# Antibody Fv variants against a cyanobacterial Tox-PL-2 domain protein

The target is a Tox-PL-2 domain-containing protein from Cyanobacteriota, possibly represented here by a single domain. The binder is an antibody Fv, numbered sequentially along each chain shown.

Target sequence: MIPISIEQIYKLKEIIAKYKNLECVECAQAIQDYLVSQRISGKRLKLYTGSGIGRDSYIYDESVSGDAISINGRHQGIMIIIDGVEMIFDNHHPDGVTRNQWLANLLFYNKLYNGQQFQITEEAF

Starting design: VH: QVQLVQSGAEVKKPGASVKVSCKASGYTFTHYQINWVRQAPGQGLEWMGEIYALSGYTYYDEKFQGRVTMTRDTSISTAYMELSRLRSDDTAVYYCARTLGRLEPSLAYWGQGTTVTVSS VL: DIQMTQSPSFLSASVGDRVTITCRASQSVNNLLAWYQQKPEKAPKRLIYKASTLSSGVPSRFSGSGSGTEFTLTISSLQPEDFATYYCQQYYRNSLTFGQGTKLEIK

A model of the two together, with the target as the first chain:
């Protein structure tokens, strides 16, 4: 396992800065492509609320004010281990956020009112 | 201060269509949903559907499916409701309303209403 | 759809009275129920949401209670401005439904 360098973390920030709201898939792919080119291992995390329509198609991030960050019930981020900590990078987190805080900040209707959690798919690379 | 200002009263013949506008101000339009509710003379409130301002995604009550179209123009913070193939029993006051919160869909802010009269 | 049934449909009361309006849902809506007041020729005004949370600017004489299938709106001491029609509304399901309304008239 090759640890990520400070210079490579800066490059991730530059890559992520190119992506806007609602571009999580494209951003995740760009992060993954860069990390693979640098021989850095990680995981692609895919979140699903259970519905691509209706109220649960909207995902909000409490750390990001304003608009929904997803409108199809799906969101993605890239997880890498930095100094023993699972850090997530997505189109709204160029500096990264811990996995636990990332998941705690992401909200959808049935999570708030009915105790439902994201379905999580992890794909190693 | 949140405001929803609707277009003026309309008189239509059976078989026509009507398009009611709802201009929002005092908040970021894309953050919330707009709902449409109607009230026939002397009757109760009837929910018609909603539009998600960010995506334009719509969800209609079953009885209006196929006759109602809800749209929005984010550049002017305006929602629209169009009802086609009008009948005399579509005579009502039509309201737009905004949800209280992004994840709280009770209807906190209401437009003034638009009277639509359908008569032969 | 979830049917919402209010009772009574009409209520006659005097200023100072305590009034109670009930709303029953055909299936559980948890606490996702709102109450609206509507005066003639005016848009509805939301009084209560989440069954018991008072909307900003609504007088404390209004209160809501209940969960699941049975809900109550109470006005503890009726004022002249409270004569109106009251609607309950569930927002538990995507398709929102209103009760048929309760008209509160001066005795």
């Amino acid at each position: 396992m090759i640890p990520i360098s400070i210079e490579q973390i800066y490059k991730l920030k530059e890559i992520i800065a190119k992506y806007k709201n609602l571009e999580c898939v494209e951003c995740a792919q760009a992060i993954q492509d860069y990390l693979v080119s640098q021989r850095i291992s990680g995981k692609r995390l895919k979140l699903y609320t259970g519905s691509g329509i209706g109220r649960d198609s909207y995902i909000y991030d409490e750390s990001v004010s304003g608009d929904a960050i997803s409108i199809n019930g799906r969101h993605q981020g890239i997880m890498i281990i930095i100094d023993g900590v699972e850090m997530i990078f997505d189109n709204h987190h160029p500096d990264g956020v811990t996995r636990n805080q990332w998941l705690a900040n992401l909200l959808f209707y049935n999570k708030l009112y009915n105790g439902q959690q994201f379905q999580i798919t992890e794909e190693a690379f | 201060q949140v405001q929803l200002v609707q277009s003026g009263a309309e008189v239509k013949k059976p078989g026509a269509s009507v398009k009611v506008s709802c201009k929002a101000s005092g908040y970021t339009f894309t953050h919330y949903q707009i709902n449409w509710v109607r009230q026939a003379p002397g009757q109760g409130l009837e929910w018609m559907g909603e539009i998600y301002a960010l995506s334009g995604y719509t969800y209609y009550d079953e009885k209006f499916q196929g006759r109602v179209t809800m749209t929005r123009d984010t550049s002017i913070s305006t929602a629209y409701m169009e009802l086609s193939r009008l009948r005399s029993d579509d005579t009502a006051v039509y309201y737009c309303a905004r949800t209280l919160g992004r994840l709280e869909p009770s209807l906190a802010y209401w437009g003034q209403g638009t009277t639509v009269t359908v008569s032969s | 759809d979830i049917q919402m049934t209010q009772s009574p449909s009409f209520l006659s009361a005097s200023v100072g009275d305590r009034v109670t309006i009930t709303c029953r849902a055909s299936q559980s809506v948890n606490n996702l129920l709102a109450w609206y007041q509507q005066k003639p020729e005016k848009a509805p005004k939301r009084l209560i949401y989440k069954a018991s949370t008072l909307s900003s600017g609504v007088p404390s004489r209004f209160s809501g209670s209940g969960s699941g299938t049975e809900f109550t709106l109470t006005i503890s001491s009726l004022q002249p401005e409270d004569f109106a029609t009251y609607y309950c509304q569930q927002y538990y399901r995507n398709s929102l439904t209103f009760g048929q309304g309760t008209k509160l008239e001066i005795k």

The site combines target loop residues, including Tyr58, Tyr60, Gly66, Asp67 and Ile71, with helical residues such as Arg55, Tyr109 and Tyr113. All structures and binding effects described here are computed predictions, not experimental findings. Each design is compared with the best so far, called the working design. Initially this is the starting design, which cannot be placed reliably on the target.

Design 1. The heavy-chain Leu54Trp substitution, in CDR-H2, is predicted to be detrimental. An aliphatic side chain becomes a larger aromatic one, but neither version has a dependable binding geometry, so contacts cannot explain the decline.

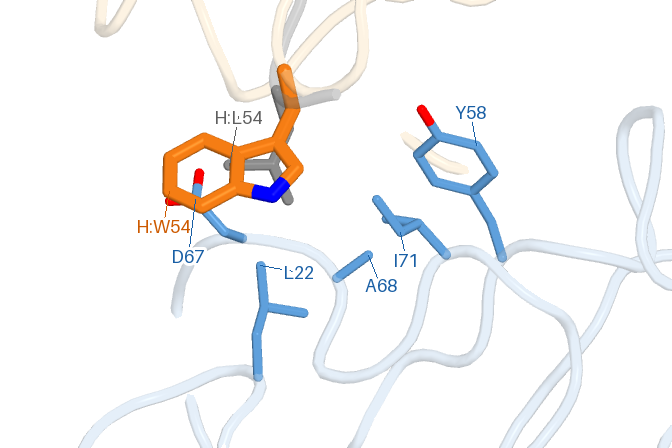
Heavy-chain Leu54Trp, with the old side chain gray, the new one orange, and target residues including Tyr58, Asp67 and Ile71 blue. Throughout, dashed lines are the polar contacts of just the one model drawn; the text follows the consensus of the predictions, so the two can differ.

Design 2. Carrying heavy-chain Ser55Trp, at the next CDR-H2 position, the modelled complex appears less stable than that of the working design. Exchanging a small hydroxyl for a bulky indole leaves the Fv's placement unresolved, and serine stays.

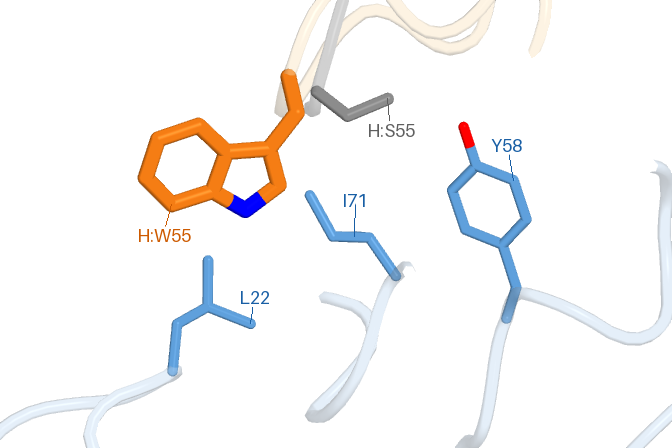
Heavy-chain Ser55Trp with target Leu22, Tyr58 and Ile71.

Design 3. The expected consequence of heavy-chain Arg102Lys, in CDR-H3, is weakened binding. The positive charge is conserved, and without a trustworthy structure the loss cannot be traced to any interaction.

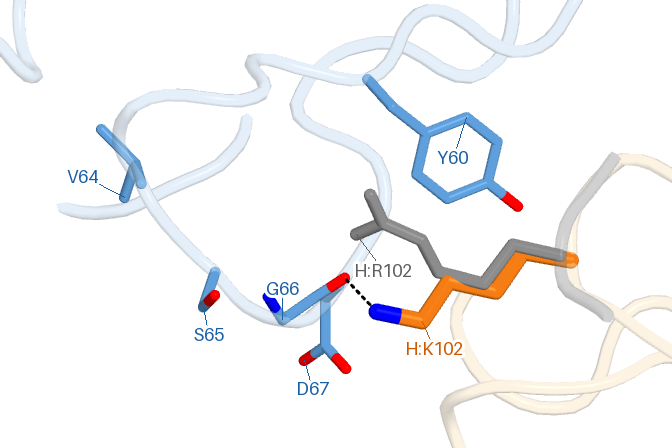
Heavy-chain Arg102Lys with target Tyr60 and Val64 through Asp67.

Design 4. For the heavy-chain Leu54Lys variant, the computed verdict is unfavorable. The orientation remains uncertain, although the setbacks with both lysine and tryptophan suggest that a medium-sized hydrophobic residue suits this position. The starting design is retained.

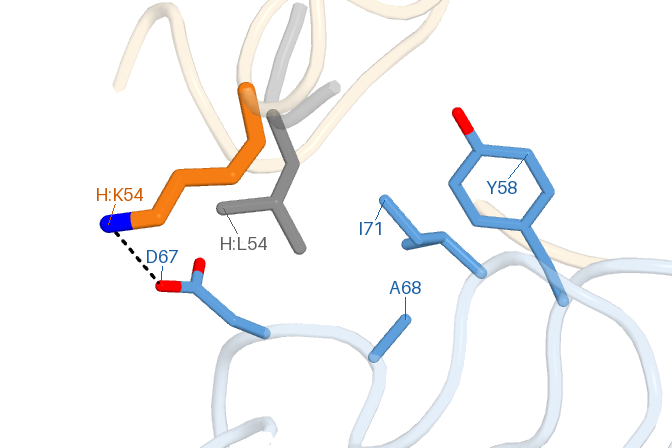
Heavy-chain Leu54Lys with target Tyr58, Asp67, Ala68 and Ile71.

Design 5. With heavy-chain Ser55Asp, the predicted complex appears far more stable. The Fv now adopts a well-defined position, in which the aspartate hydrogen-bonds to target Tyr58 and rests against both that residue and Ile71. A short carboxylate is a good acceptor for a tyrosine hydroxyl, and this pairing plausibly anchors CDR-H2. This variant becomes the working design.

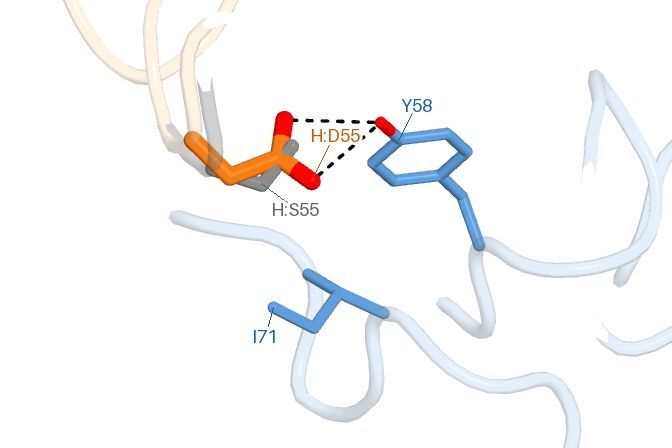
Heavy-chain Ser55Asp with target Tyr58 and Ile71.

Design 6. Heavy-chain Leu103Asn, in CDR-H3, results in greatly weakened predicted binding. The leucine nestles among target Tyr60, Leu107, Phe108, Tyr109 and Leu112, while its backbone hydrogen-bonds to Tyr113. With asparagine, the Fv no longer docks reliably. The two side chains are similar in size, so the likely problem is a polar amide in hydrophobic surroundings. Leucine is kept.

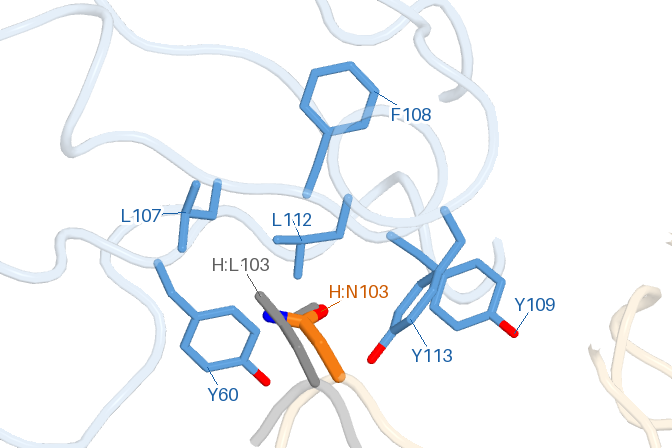
Heavy-chain Leu103Asn with target Tyr60, Leu107, Phe108, Tyr109, Leu112 and Tyr113.

Design 7. The heavy-chain Asp55Phe variant is predicted to be strongly detrimental. The defined arrangement, with aspartate against target Tyr58 and Ile71, gives way to an uncertain one. Phenylalanine is larger and cannot reproduce the hydrogen bond to Tyr58, and either difference could be responsible.

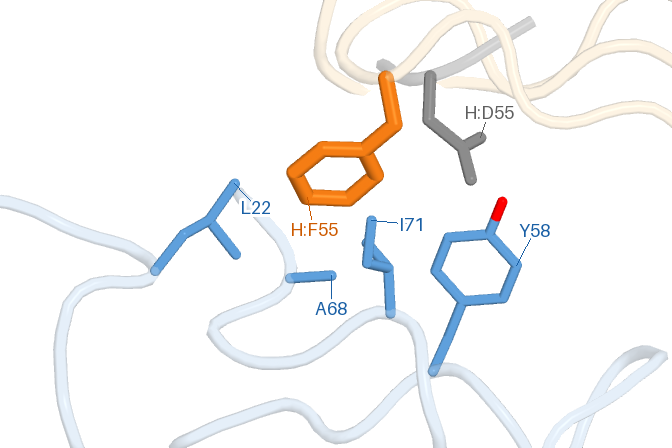
Heavy-chain Asp55Phe with target Leu22, Tyr58, Ala68 and Ile71.

Design 8. Carrying heavy-chain His31Ser, in CDR-H1, the modelled complex appears more stable. Histidine lies against target Gly66 and Asp67 and hydrogen-bonds to the Asp67 backbone. Serine bonds to the backbones of both residues and to the Asp67 side chain, and its own backbone also engages Asp67. The smaller residue probably lets the loops fit more closely. Elsewhere, heavy-chain Leu54 gains contact with target Ile71, and the light-chain Tyr92 backbone bonds to target Tyr109. Ser31 joins Asp55 in the working design.

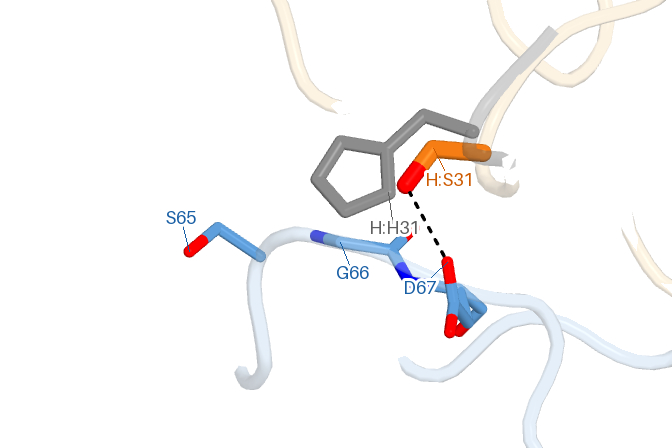
Heavy-chain His31Ser with target Ser65, Gly66 and Asp67.

Design 9. The expected consequence of heavy-chain Arg102Ile is much weaker binding. Arginine lies against target Tyr60 and hydrogen-bonds to the backbones of Val64 and Gly66, whereas isoleucine contacts Tyr58 instead. Heavy-chain Thr30 also loses its bond to target Asp67, and heavy-chain Ser31 parts from target Gly66. The β-branched side chain may shift the interface, at a cost that a new bond from light-chain Tyr92 to target Asn114 does not repay. Arginine stays.

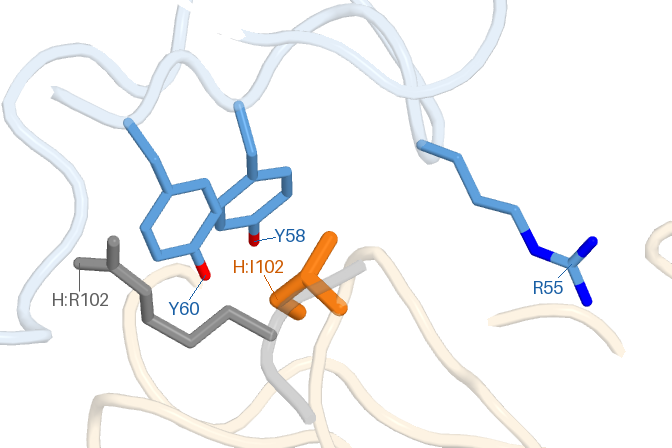
Heavy-chain Arg102Ile, with the old binder superimposed on the new pose, alongside target Arg55, Tyr58 and Tyr60.

Design 10. Assessed again in the current working design, heavy-chain Arg102Lys is predicted to be largely inconsequential. Lysine loses the backbone bond to target Val64 but keeps the Tyr60 contact, and both touches and bonds to Gly66. It is not adopted, but the contrast with design 3 shows that a substitution's effect depends on the surrounding sequence.

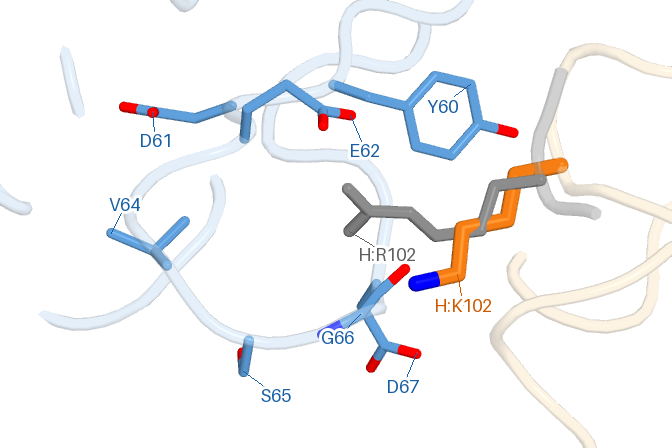
Heavy-chain Arg102Lys with target Tyr60, Glu62, Val64 and Gly66.

Design 11. With heavy-chain Glu104Trp, in CDR-H3, the computed complex appears far less stable. A hydrogen bond to target Tyr113 is exchanged for packing against that residue. Meanwhile, target Arg55 loses its bond to the light-chain Tyr92 backbone and its contact with light-chain Asn94, suggesting that the bulky indole disturbs the light chain's fit. Glutamate is retained.

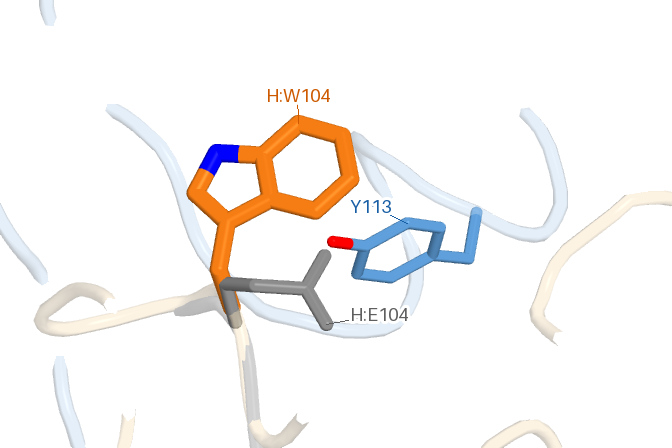
Heavy-chain Glu104Trp with target Tyr113.

Design 12. Heavy-chain Arg102His leaves predicted binding essentially preserved. Like lysine, histidine maintains contact with target Tyr60 and a bond to the Gly66 backbone while giving up the bond to Val64. Since histidine is mostly uncharged at neutral pH, a full positive charge seems unnecessary here. The working design is unchanged.

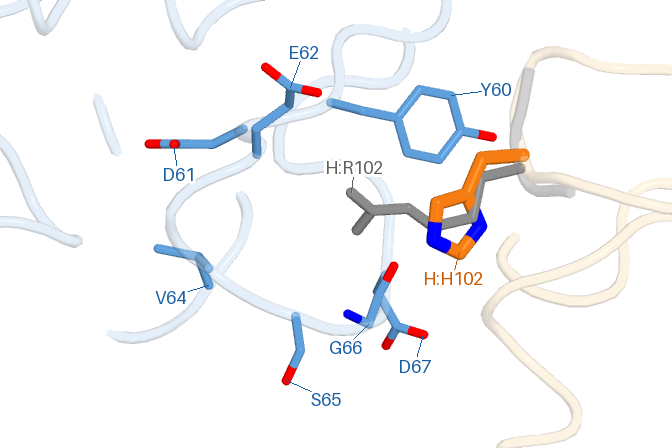
Heavy-chain Arg102His with target Tyr60, Glu62, Val64 and Gly66.

Design 13. For heavy-chain Thr30Arg, in CDR-H1, the computed verdict is strongly unfavorable. Threonine's hydrogen bond to target Asp67 is replaced by packing and a salt bridge, and heavy-chain Arg102 gains contact with target Gly66. However, neighboring heavy-chain Ser31 loses its backbone-mediated bonds with target Gly66 and Asp67. Accommodating the long arginine apparently disrupts a network worth more than the added charge pair, and threonine stays.

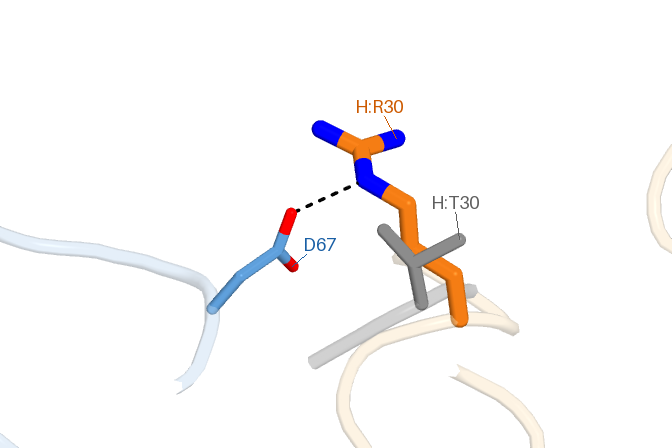
Heavy-chain Thr30Arg with target Asp67.

Design 14. Carrying heavy-chain Asp55Leu, the modelled complex appears much less stable. The Fv again lacks a reliable placement. Leucine roughly matches aspartate's branched shape and could in principle pack against target Tyr58 and Ile71, so the result points to the carboxylate and its bond with Tyr58 as the important feature.

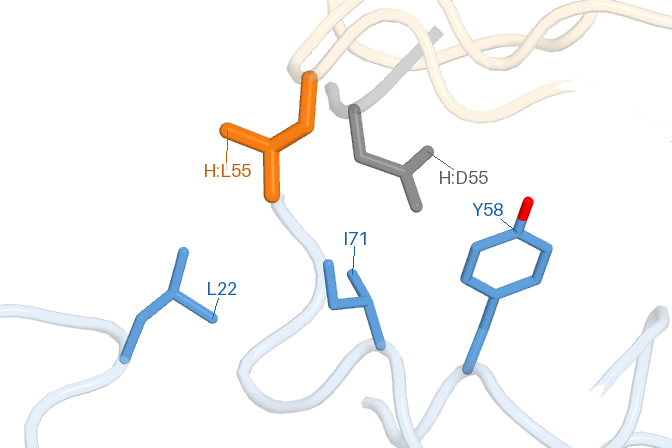
Heavy-chain Asp55Leu with target Leu22, Tyr58 and Ile71.

Design 15. The expected consequence of light-chain Tyr92Trp, in CDR-L3, is roughly unchanged binding. This position bonds to target Arg55 and Tyr109 through its backbone with either ring in place, which probably explains the tolerance. Tryptophan adds contact with target Asn114, while light-chain Asn30 loses its hydrogen bond to that residue. Tyrosine is kept.

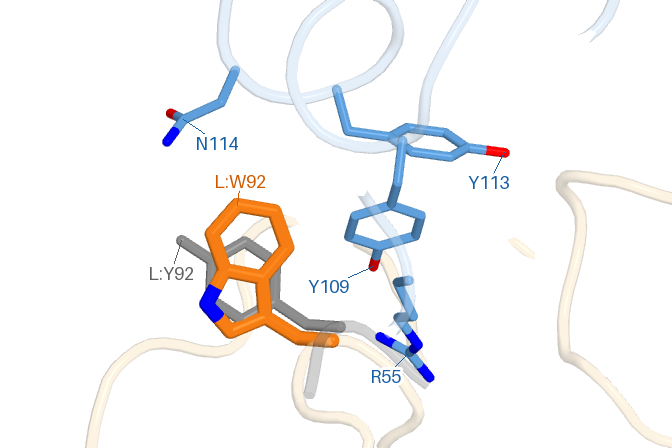
Light-chain Tyr92Trp with target Arg55, Tyr109, Tyr113 and Asn114.

Design 16. The light-chain Asn94Glu substitution, also in CDR-L3, is predicted to be beneficial. Asparagine simply rests against target Arg55, whereas glutamate keeps that contact and adds a salt bridge. The complementary charge seems to outweigh a lost hydrogen bond between the light-chain Arg93 backbone and the same target arginine. Glu94 enters the working design.

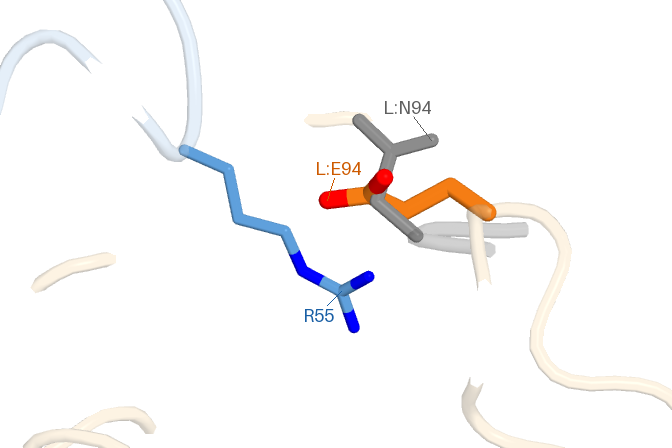
Light-chain Asn94Glu with target Arg55.

Design 17. With heavy-chain Arg102Pro, the predicted complex appears about as stable as that of the working design. Proline retains contact with target Tyr60 but gives up the bonds to Val64 and Gly66, along with a salt bridge that arginine now makes to Glu62. Heavy-chain Ser31 and Glu104 lose hydrogen bonds to target Gly66 and Tyr113, respectively. New light-chain bonds, from Asn30 to the target Tyr113 backbone and from Tyr92 to target Asn114, may compensate. Proline is not carried forward.

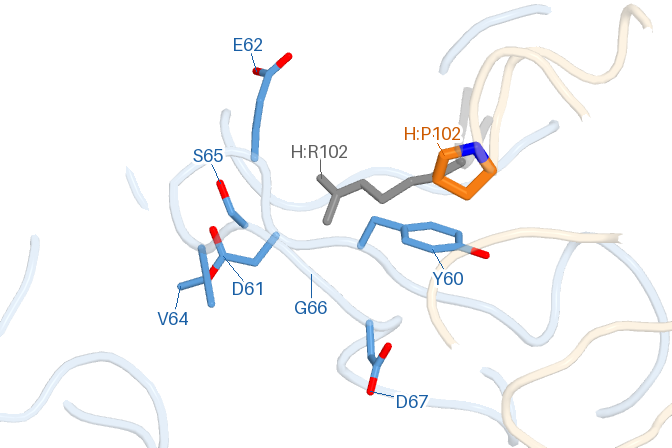
Heavy-chain Arg102Pro with target Tyr60, Glu62, Val64 and Gly66.

The best of the series is design 16, which combines heavy-chain His31Ser and Ser55Asp with light-chain Asn94Glu. It ranks far above the starting design and has a confidently predicted interface.

Final design: VH: QVQLVQSGAEVKKPGASVKVSCKASGYTFTSYQINWVRQAPGQGLEWMGEIYALDGYTYYDEKFQGRVTMTRDTSISTAYMELSRLRSDDTAVYYCARTLGRLEPSLAYWGQGTTVTVSS VL: DIQMTQSPSFLSASVGDRVTITCRASQSVNNLLAWYQQKPEKAPKRLIYKASTLSSGVPSRFSGSGSGTEFTLTISSLQPEDFATYYCQQYYRESLTFGQGTKLEIK

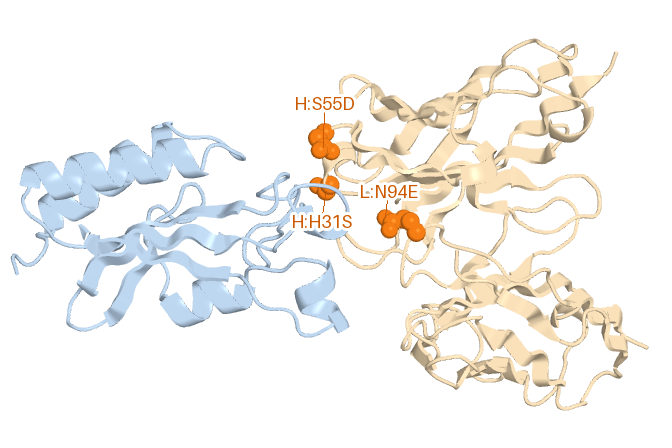
The final complex, with the target pale blue, the binder pale orange, and side chains that differ from the start as orange spheres.

Against this target, the predictions favor two heavy-chain anchors: aspartate at 55, bonded to target Tyr58, and hydrophobic leucine at 103, seated among target Tyr60, Leu107, Phe108, Tyr109 and Leu112. Small hydroxyl-bearing residues at heavy-chain 30 and 31 suit the target's Gly66–Asp67 loop, and an acidic residue at light-chain 94 complements target Arg55. Once the interface is established, heavy-chain 102 accepts arginine, lysine, histidine or proline, all of which maintain contact with target Tyr60, and light-chain 92 accepts either tyrosine or tryptophan.

On the heavy chain, the predictions disfavor hydrophobic residues at 55, a polar amide at 103, isoleucine at 102, and tryptophan or lysine in place of Leu54. They also weigh against arginine at 30 and tryptophan in place of Glu104, where a larger side chain gains a local contact while interactions elsewhere are lost.